# Side-chain preferences of a minibinder against an archaeal alanyl-tRNA synthetase domain protein

A phenylalanine on a loop marked one side of the binding site on the target, an alanyl-tRNA synthetase domain protein from Archaea. Elsewhere in the site, strands and a helix presented several arginines. Single substitutions in a 90-residue helical minibinder were each compared with the current lead, the best design up to that point. All structures and effects on binding described here were computed, and none was measured.

Target sequence: MDVAYPDEMSARAHTALHVVKGAAVRVLGEGARWTAGTFVEGGHGRLTLKFERKPTPDEISRIEEEANRCVERDLRIEVLELERGEAESTFGDLMYDLFPVPADVMILRVVLIRDVDGSIWNVNACNKSHVESTGRVGRITLGDARFRPSRSTLEIPFDVSTTP

Starting binder sequence: QKRVDAEEFDKEVEAKYADFFKNHGGSEISELKELFREAFDNGDYPYAHIVVQHLFFRSGDEDEELERLFQKLTDKLKELNPDILWYFNQ

Structure prediction before any mutation:
Amino acid sequence: MDVAYPDEMSARAHTALHVVKGAAVRVLGEGARWTAGTFVEGGHGRLTLKFERKPTPDEISRIEEEANRCVERDLRIEVLELERGEAESTFGDLMYDLFPVPADVMILRVVLIRDVDGSIWNVNACNKSHVESTGRVGRITLGDARFRPSRSTLEIPFDVSTTP
Amino acid sequence: QKRVDAEEFDKEVEAKYADFFKNHGGSEISELKELFREAFDNGDYPYAHIVVQHLFFRSGDEDEELERLFQKLTDKLKELNPDILWYFNQ
């Protein structure tokens, strides 16, 4: 029986946030690009996006499919430590979520995933641990999406498999 | 200007989550709402944060009471140090 260390499972789930985010933007379009919140504990996660509606069941299925294609492609995960001005010059606001970066943060840790055609799957400033490649995440299963009309936010829960 | 250290606040959330989940992960929604109110009234805002995040996982699409609890905490966190919100959502 394999016992997963908490740090490895957490790194897989945090990486899955990036994978699911890239998939969600591909399926739902540019309107879904702003992260409004995240939650991870163990192999469970929830990605919250600024969005205007609840996705259809077909859209959720396509996001899950796209996320797992990203895992199957085993894309390299680059972690760059960049001076804030350099990071902003390179990536603009693509790497940010809805919350301002604190004024005293001068070095950004930027997580970058490129697809096989060289395009960016996802790029985000992020301080959490990540695995080396998307294949190390393992299979991703999406739960029931929740739409919160009062905040115009879409919550996408997911689980990563117990083993990669 | 004296502010709550946002990074340390986030680390306290991480430290408290395992005990919360073990003890209350399966608790009823009404019990979780009472737990939130107790934590908030006692000034245990890291714990209140954990509880409200779990409530969003458990609740349906429209829960006006939950939205009010979330807004109450959000306003308090902004008062303490708005940088907390950035750390929470990394």

## Contacts with target Phe99, Arg46 and Arg151

The first design carried Leu85→Ile in binder helix 5, where the leucine rested against target Phe99. With the starting binder as the baseline, the substitution lowered predicted affinity. No reliable pose was obtained, so the new contacts were unknown. Isoleucine branches next to the backbone, which may have suited the helix or the approach to Phe99 less well.

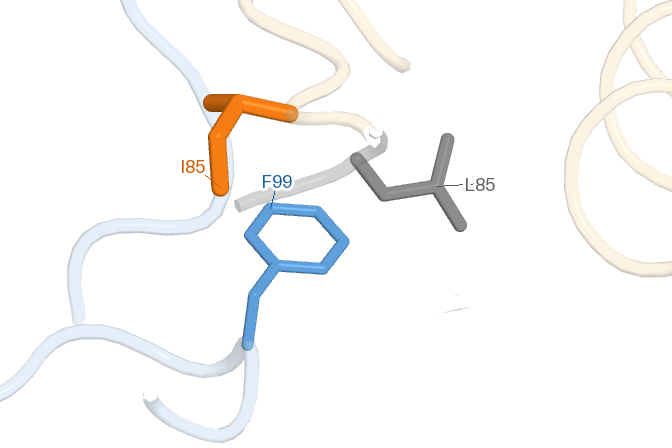
Leu85→Ile overlaid on the earlier pose, with the old side chain in gray, the new one in orange and target Phe99 in blue. Throughout, dashed lines are the polar contacts of just the one model drawn; the text counts only contacts that most of the models share.

Gln53→Glu altered a helix 3 residue that lay against target Phe39 and hydrogen-bonded to target Arg46 through both side chain and backbone. The binder ended up binding worse in the prediction and could not be placed with confidence. Although an acid beside an arginine looks attractive, a neutral polar group may have been easier to accommodate against the Phe39 ring, where a charge would lose some of its surrounding water.

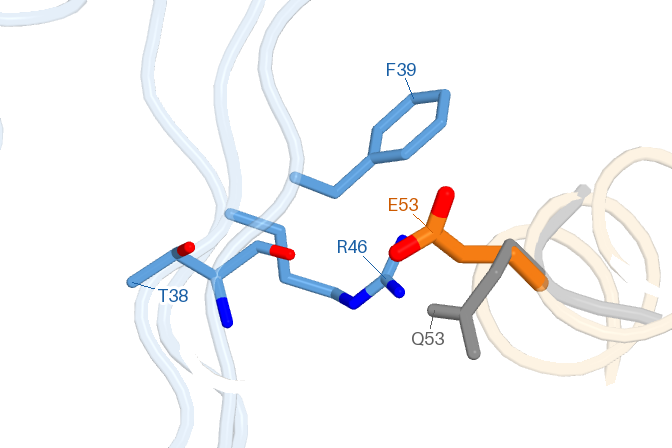
Gln53→Glu overlaid on the earlier pose, with target Thr38, Phe39 and Arg46.

Glu67→Trp replaced the helix 4 glutamate that formed a salt bridge with target Arg151. The modelled variant seemed to bind far less strongly than the current lead. Its pose was uncertain, but tryptophan cannot form a salt bridge, and the lost charge, the added bulk or both could have been responsible.

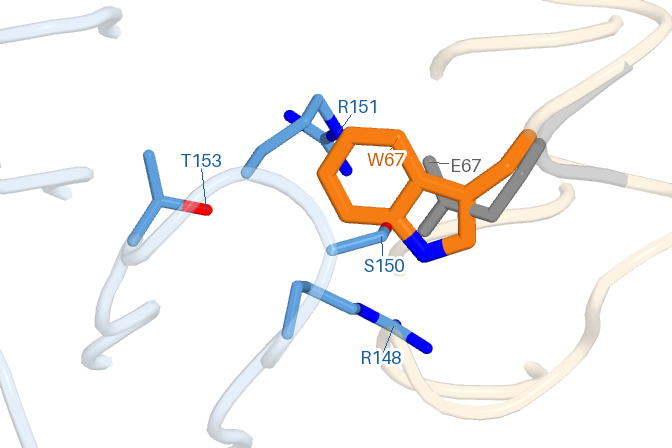
Glu67→Trp overlaid on the earlier pose, with target Arg148, Ser150, Arg151 and Thr153.

## Binder helix 3 and the adjoining loop

Ser59→Glu changed a loop residue whose backbone hydrogen-bonded to target Arg146. Relative to the current lead, it kept predicted affinity at baseline and was not retained. The backbone bond persisted, which suggested that the side chain mattered little. Elsewhere, binder Phe57 gained contact with target Glu41 and binder Gln90 with target Asp97 and Cys126, while binder Gln53 lost its backbone bond to target Arg46.

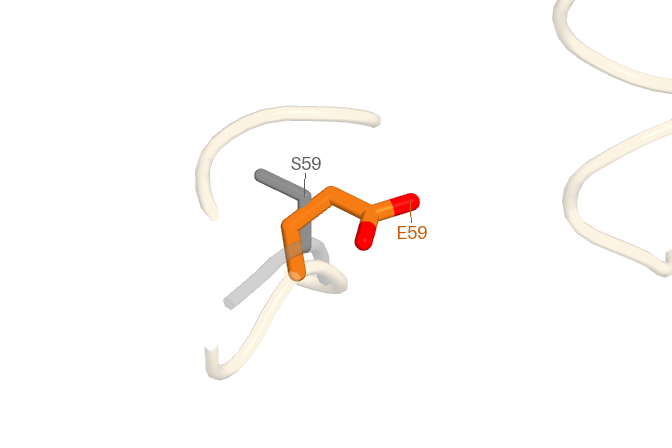
Ser59→Glu, with the earlier binder overlaid on the new pose.

In the same loop, Glu62→Ala shortened a side chain that had no persistent contact with the target. With this substitution, predicted binding ended up far worse, and the starting binder remained the current lead. No dependable pose emerged, and the contacts did not explain the loss. An effect on loop conformation or on long-range attraction to the target's arginines was possible.

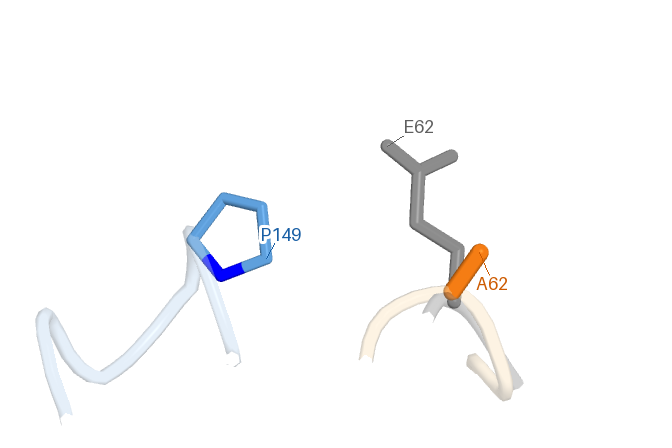
Glu62→Ala overlaid on the earlier pose, with target Pro149.

Phe57→Asp exchanged a helix 3 aromatic ring, which lay against target Pro157, for a short acid. This design appeared to bind far more strongly in the model and became the current lead. Asp57 formed a salt bridge with target Arg46 and both touched and hydrogen-bonded to target His44. Binder Gln90 also gained contacts with target Cys126, Asn127 and Lys128. A small hydrogen-bonding side chain probably matched the polar His44 and Arg46 patch better than a hydrophobic ring did.

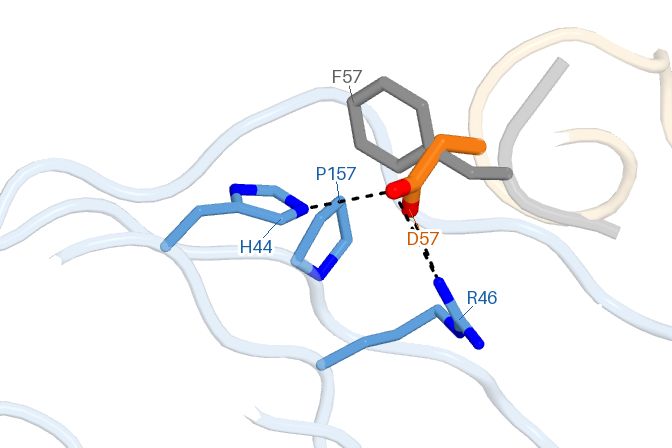
Phe57→Asp with target His44, Arg46 and Pro157.

Gln53→His placed an imidazole ring where glutamine had contacted target Phe39 and Arg46. Against the current lead, computed affinity stayed at baseline, and glutamine was kept. Histidine preserved the Phe39 contact and the hydrogen bonds to Arg46, consistent with a position suited to neutral polar groups. Gains elsewhere, such as binder His49 against target Phe39, came with losses, including hydrogen bonds from binder Gln90 to target Thr38 and Asn127.

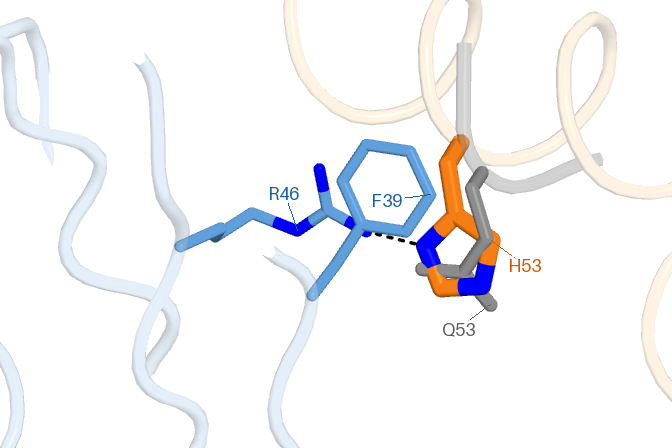
Gln53→His with target Phe39 and Arg46.

## The margins of the interface

Phe88→Leu reduced the size of a helix 5 residue that only grazed target Thr38. Here the binder ended up with better predicted binding, and the substitution was carried forward alongside Asp57. Leucine made the same marginal contact, so the interface offered no explanation. Its greater tendency to form helices may have helped.

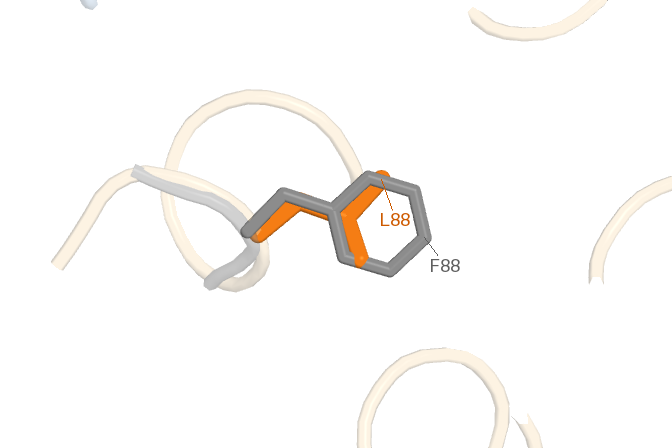
Phe88→Leu in the binder, with no target residue near enough to be drawn.

Lys11→Gln removed a positive charge from a helix 1 position with no stable target contact. The variant seemed, by computation, to bind about as strongly as the current lead and was set aside. Glutamine also found no lasting partner, as might be expected outside the interface.

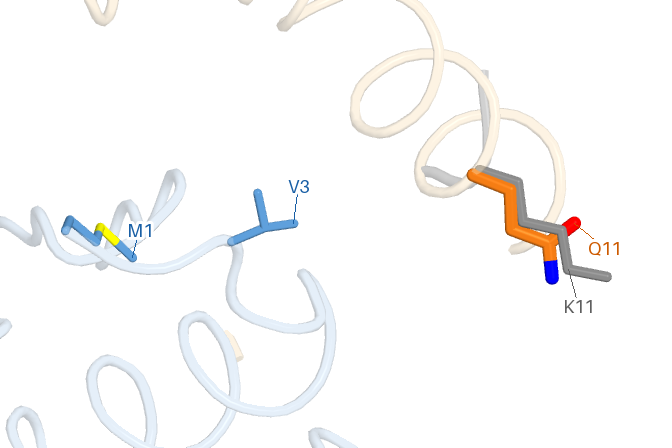
Lys11→Gln with target Met1 and Val3.

## The target's strands and Pro102 loop

Phe56→Tyr added a hydroxyl to a helix 3 residue that leaned on target Arg148 and bonded through its backbone to target Arg146. With the current lead as the reference, predicted affinity was essentially unchanged, so phenylalanine stayed. Tyrosine kept both interactions, touched target Glu155 and hydrogen-bonded to target Arg151. The new bond may have done little more than replace bonds to water.

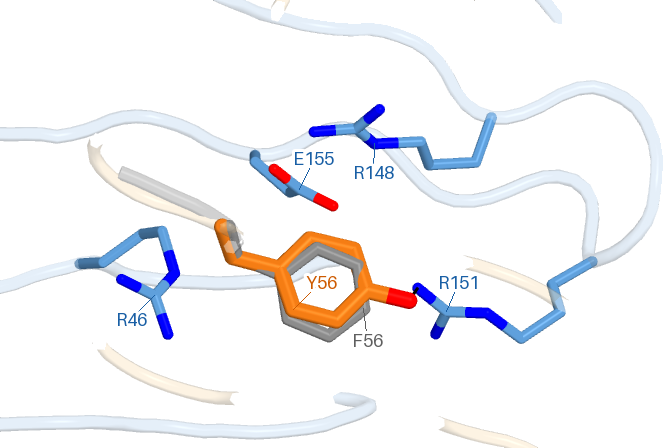
Phe56→Tyr with target Arg46, Arg148, Arg151 and Glu155.

Asp57→Asn neutralized the binder aspartate that paired with target Arg46 and also bonded to target His44 and Arg146. The binder was predicted to bind about as well as before, and aspartate was retained. Asparagine held only a hydrogen bond to Arg46, while binder Ser59 gained one to target Arg148. The earlier gain at position 57 therefore probably owed more to small size and polarity than to charge.

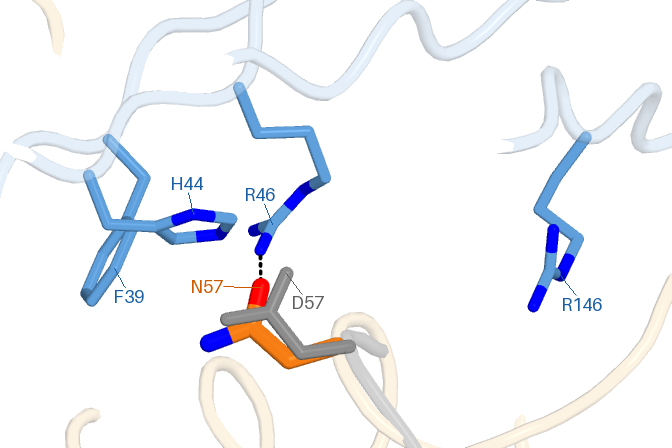
Asp57→Asn with target Phe39, His44, Arg46 and Arg146.

Asp83→Leu replaced a helix 5 acid that touched target Pro102 and sat near the like charge of target Asp104. In the model, this design seemed to bind less strongly than the current lead and was dropped. Leucine still touched Pro102, but binder Glu67 lost its salt bridges to target Arg148 and Arg151, and binder Asp57 no longer nestled against target His44. These indirect losses may have outweighed both the relief of repulsion and new contacts such as binder Phe70 with target Phe99.

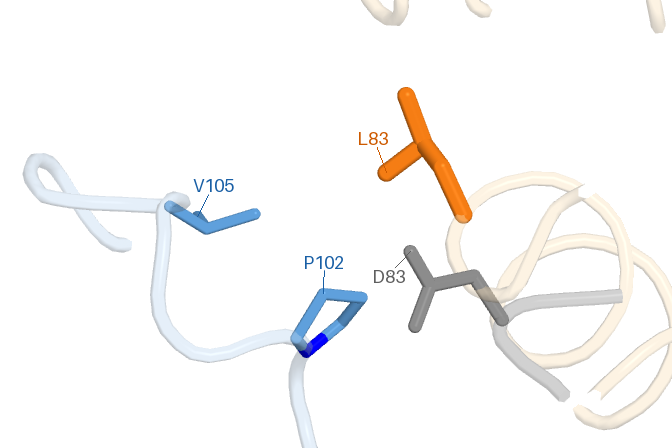
Asp83→Leu with target Pro102 and Val105.

Tyr17→Lys changed the helix 1 residue that lay across target Phe39 and Glu41. Compared with the current lead, it raised predicted affinity and was carried forward. Lysine kept the Phe39 contact and hydrogen-bonded to the backbone of target Val40, while binder Phe21 came to rest on Phe39 and Glu41. The slimmer, flexible side chain probably reached the strand backbone while leaving room for Phe21.

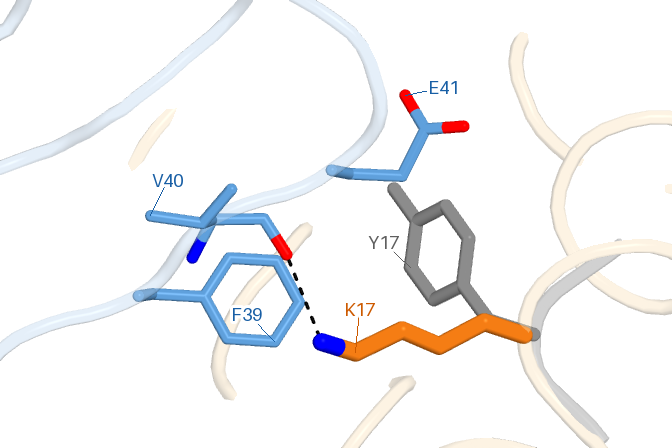
Tyr17→Lys with target Phe39, Val40 and Glu41.

## Contacts with target Arg148 and Phe99

Gly60→Thr added a side chain to a loop residue whose backbone hydrogen-bonded to target Arg148. Modelled binding ended up about as good as before, and glycine was kept. Threonine maintained that bond, although neighbouring binder Asp61 lost its own backbone bond to Arg148, apparently at little cost.

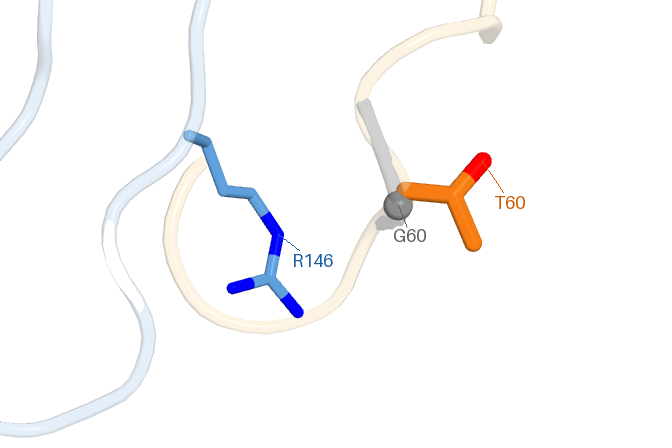
Gly60→Thr with target Arg146.

Gly60→Asp introduced an acid at the same backbone contact with target Arg148. This variant seemed to match the current lead in predicted binding strength and was not adopted. Again the bond from position 60 survived and that from binder Asp61 was lost. Aspartate formed no salt bridge, suggesting that this position contributed mainly through its backbone.

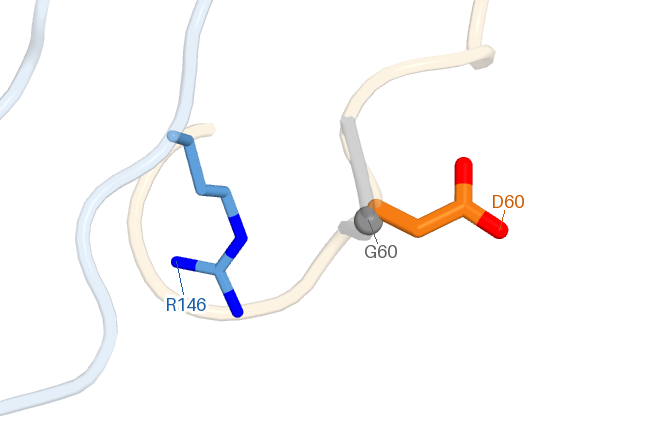
Gly60→Asp with target Arg146.

Leu85→Phe enlarged the helix 5 side chain that rested on target Phe99. It left computed affinity at the baseline of the current lead, and leucine was retained. Phenylalanine contacted the same ring and gained no other partner. Because a larger residue was tolerated, the loss with isoleucine more likely reflected branching than size.

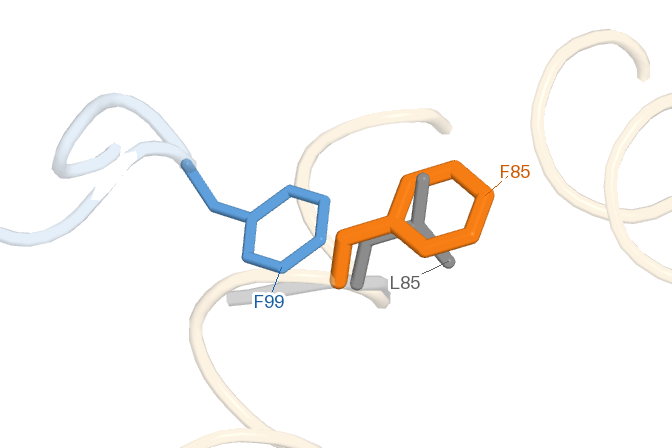
Leu85→Phe with target Phe99.

## The interface as a whole

The best design carried Tyr17→Lys/Phe57→Asp/Phe88→Leu. It had a confidently modelled interface and was predicted to bind far better than the starting binder.

Its sequence: QKRVDAEEFDKEVEAKKADFFKNHGGSEISELKELFREAFDNGDYPYAHIVVQHLFDRSGDEDEELERLFQKLTDKLKELNPDILWYLNQ

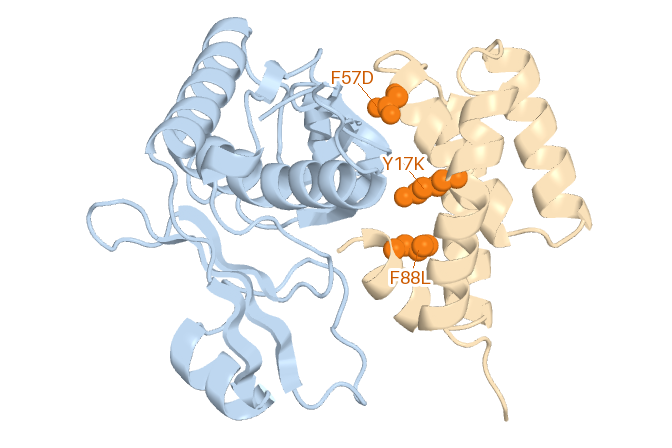
The whole complex, with the target in pale blue, the binder in pale orange and the side chains of Tyr17→Lys/Phe57→Asp/Phe88→Leu as orange spheres.

Along the target's strands, the predictions favored a small polar residue, Asp or Asn, at binder position 57 facing target Arg46, and Gln or His at position 53 against target Phe39 and Arg46. They preferred Lys to Tyr at binder position 17, beside target Phe39 and Val40. Near target Arg148 and Arg151, they supported keeping Glu at binder position 67 and accepted Phe or Tyr at 56. Binder positions 59 and 60 bonded through the backbone and tolerated the side chains tried.

On the target's Phe99 loop, the predictions favored Leu or Phe at binder position 85, next to Trp86 and Asn89, which contacted that loop but were never varied. Leu was preferred to Phe at the peripheral binder position 88. The binder residues to avoid were Phe at 57, Glu at 53, Trp at 67 and Ile at 85. The predictions also disfavored replacing binder Glu62 with Ala or Asp83 with Leu, even though neither acid formed a salt bridge with the target.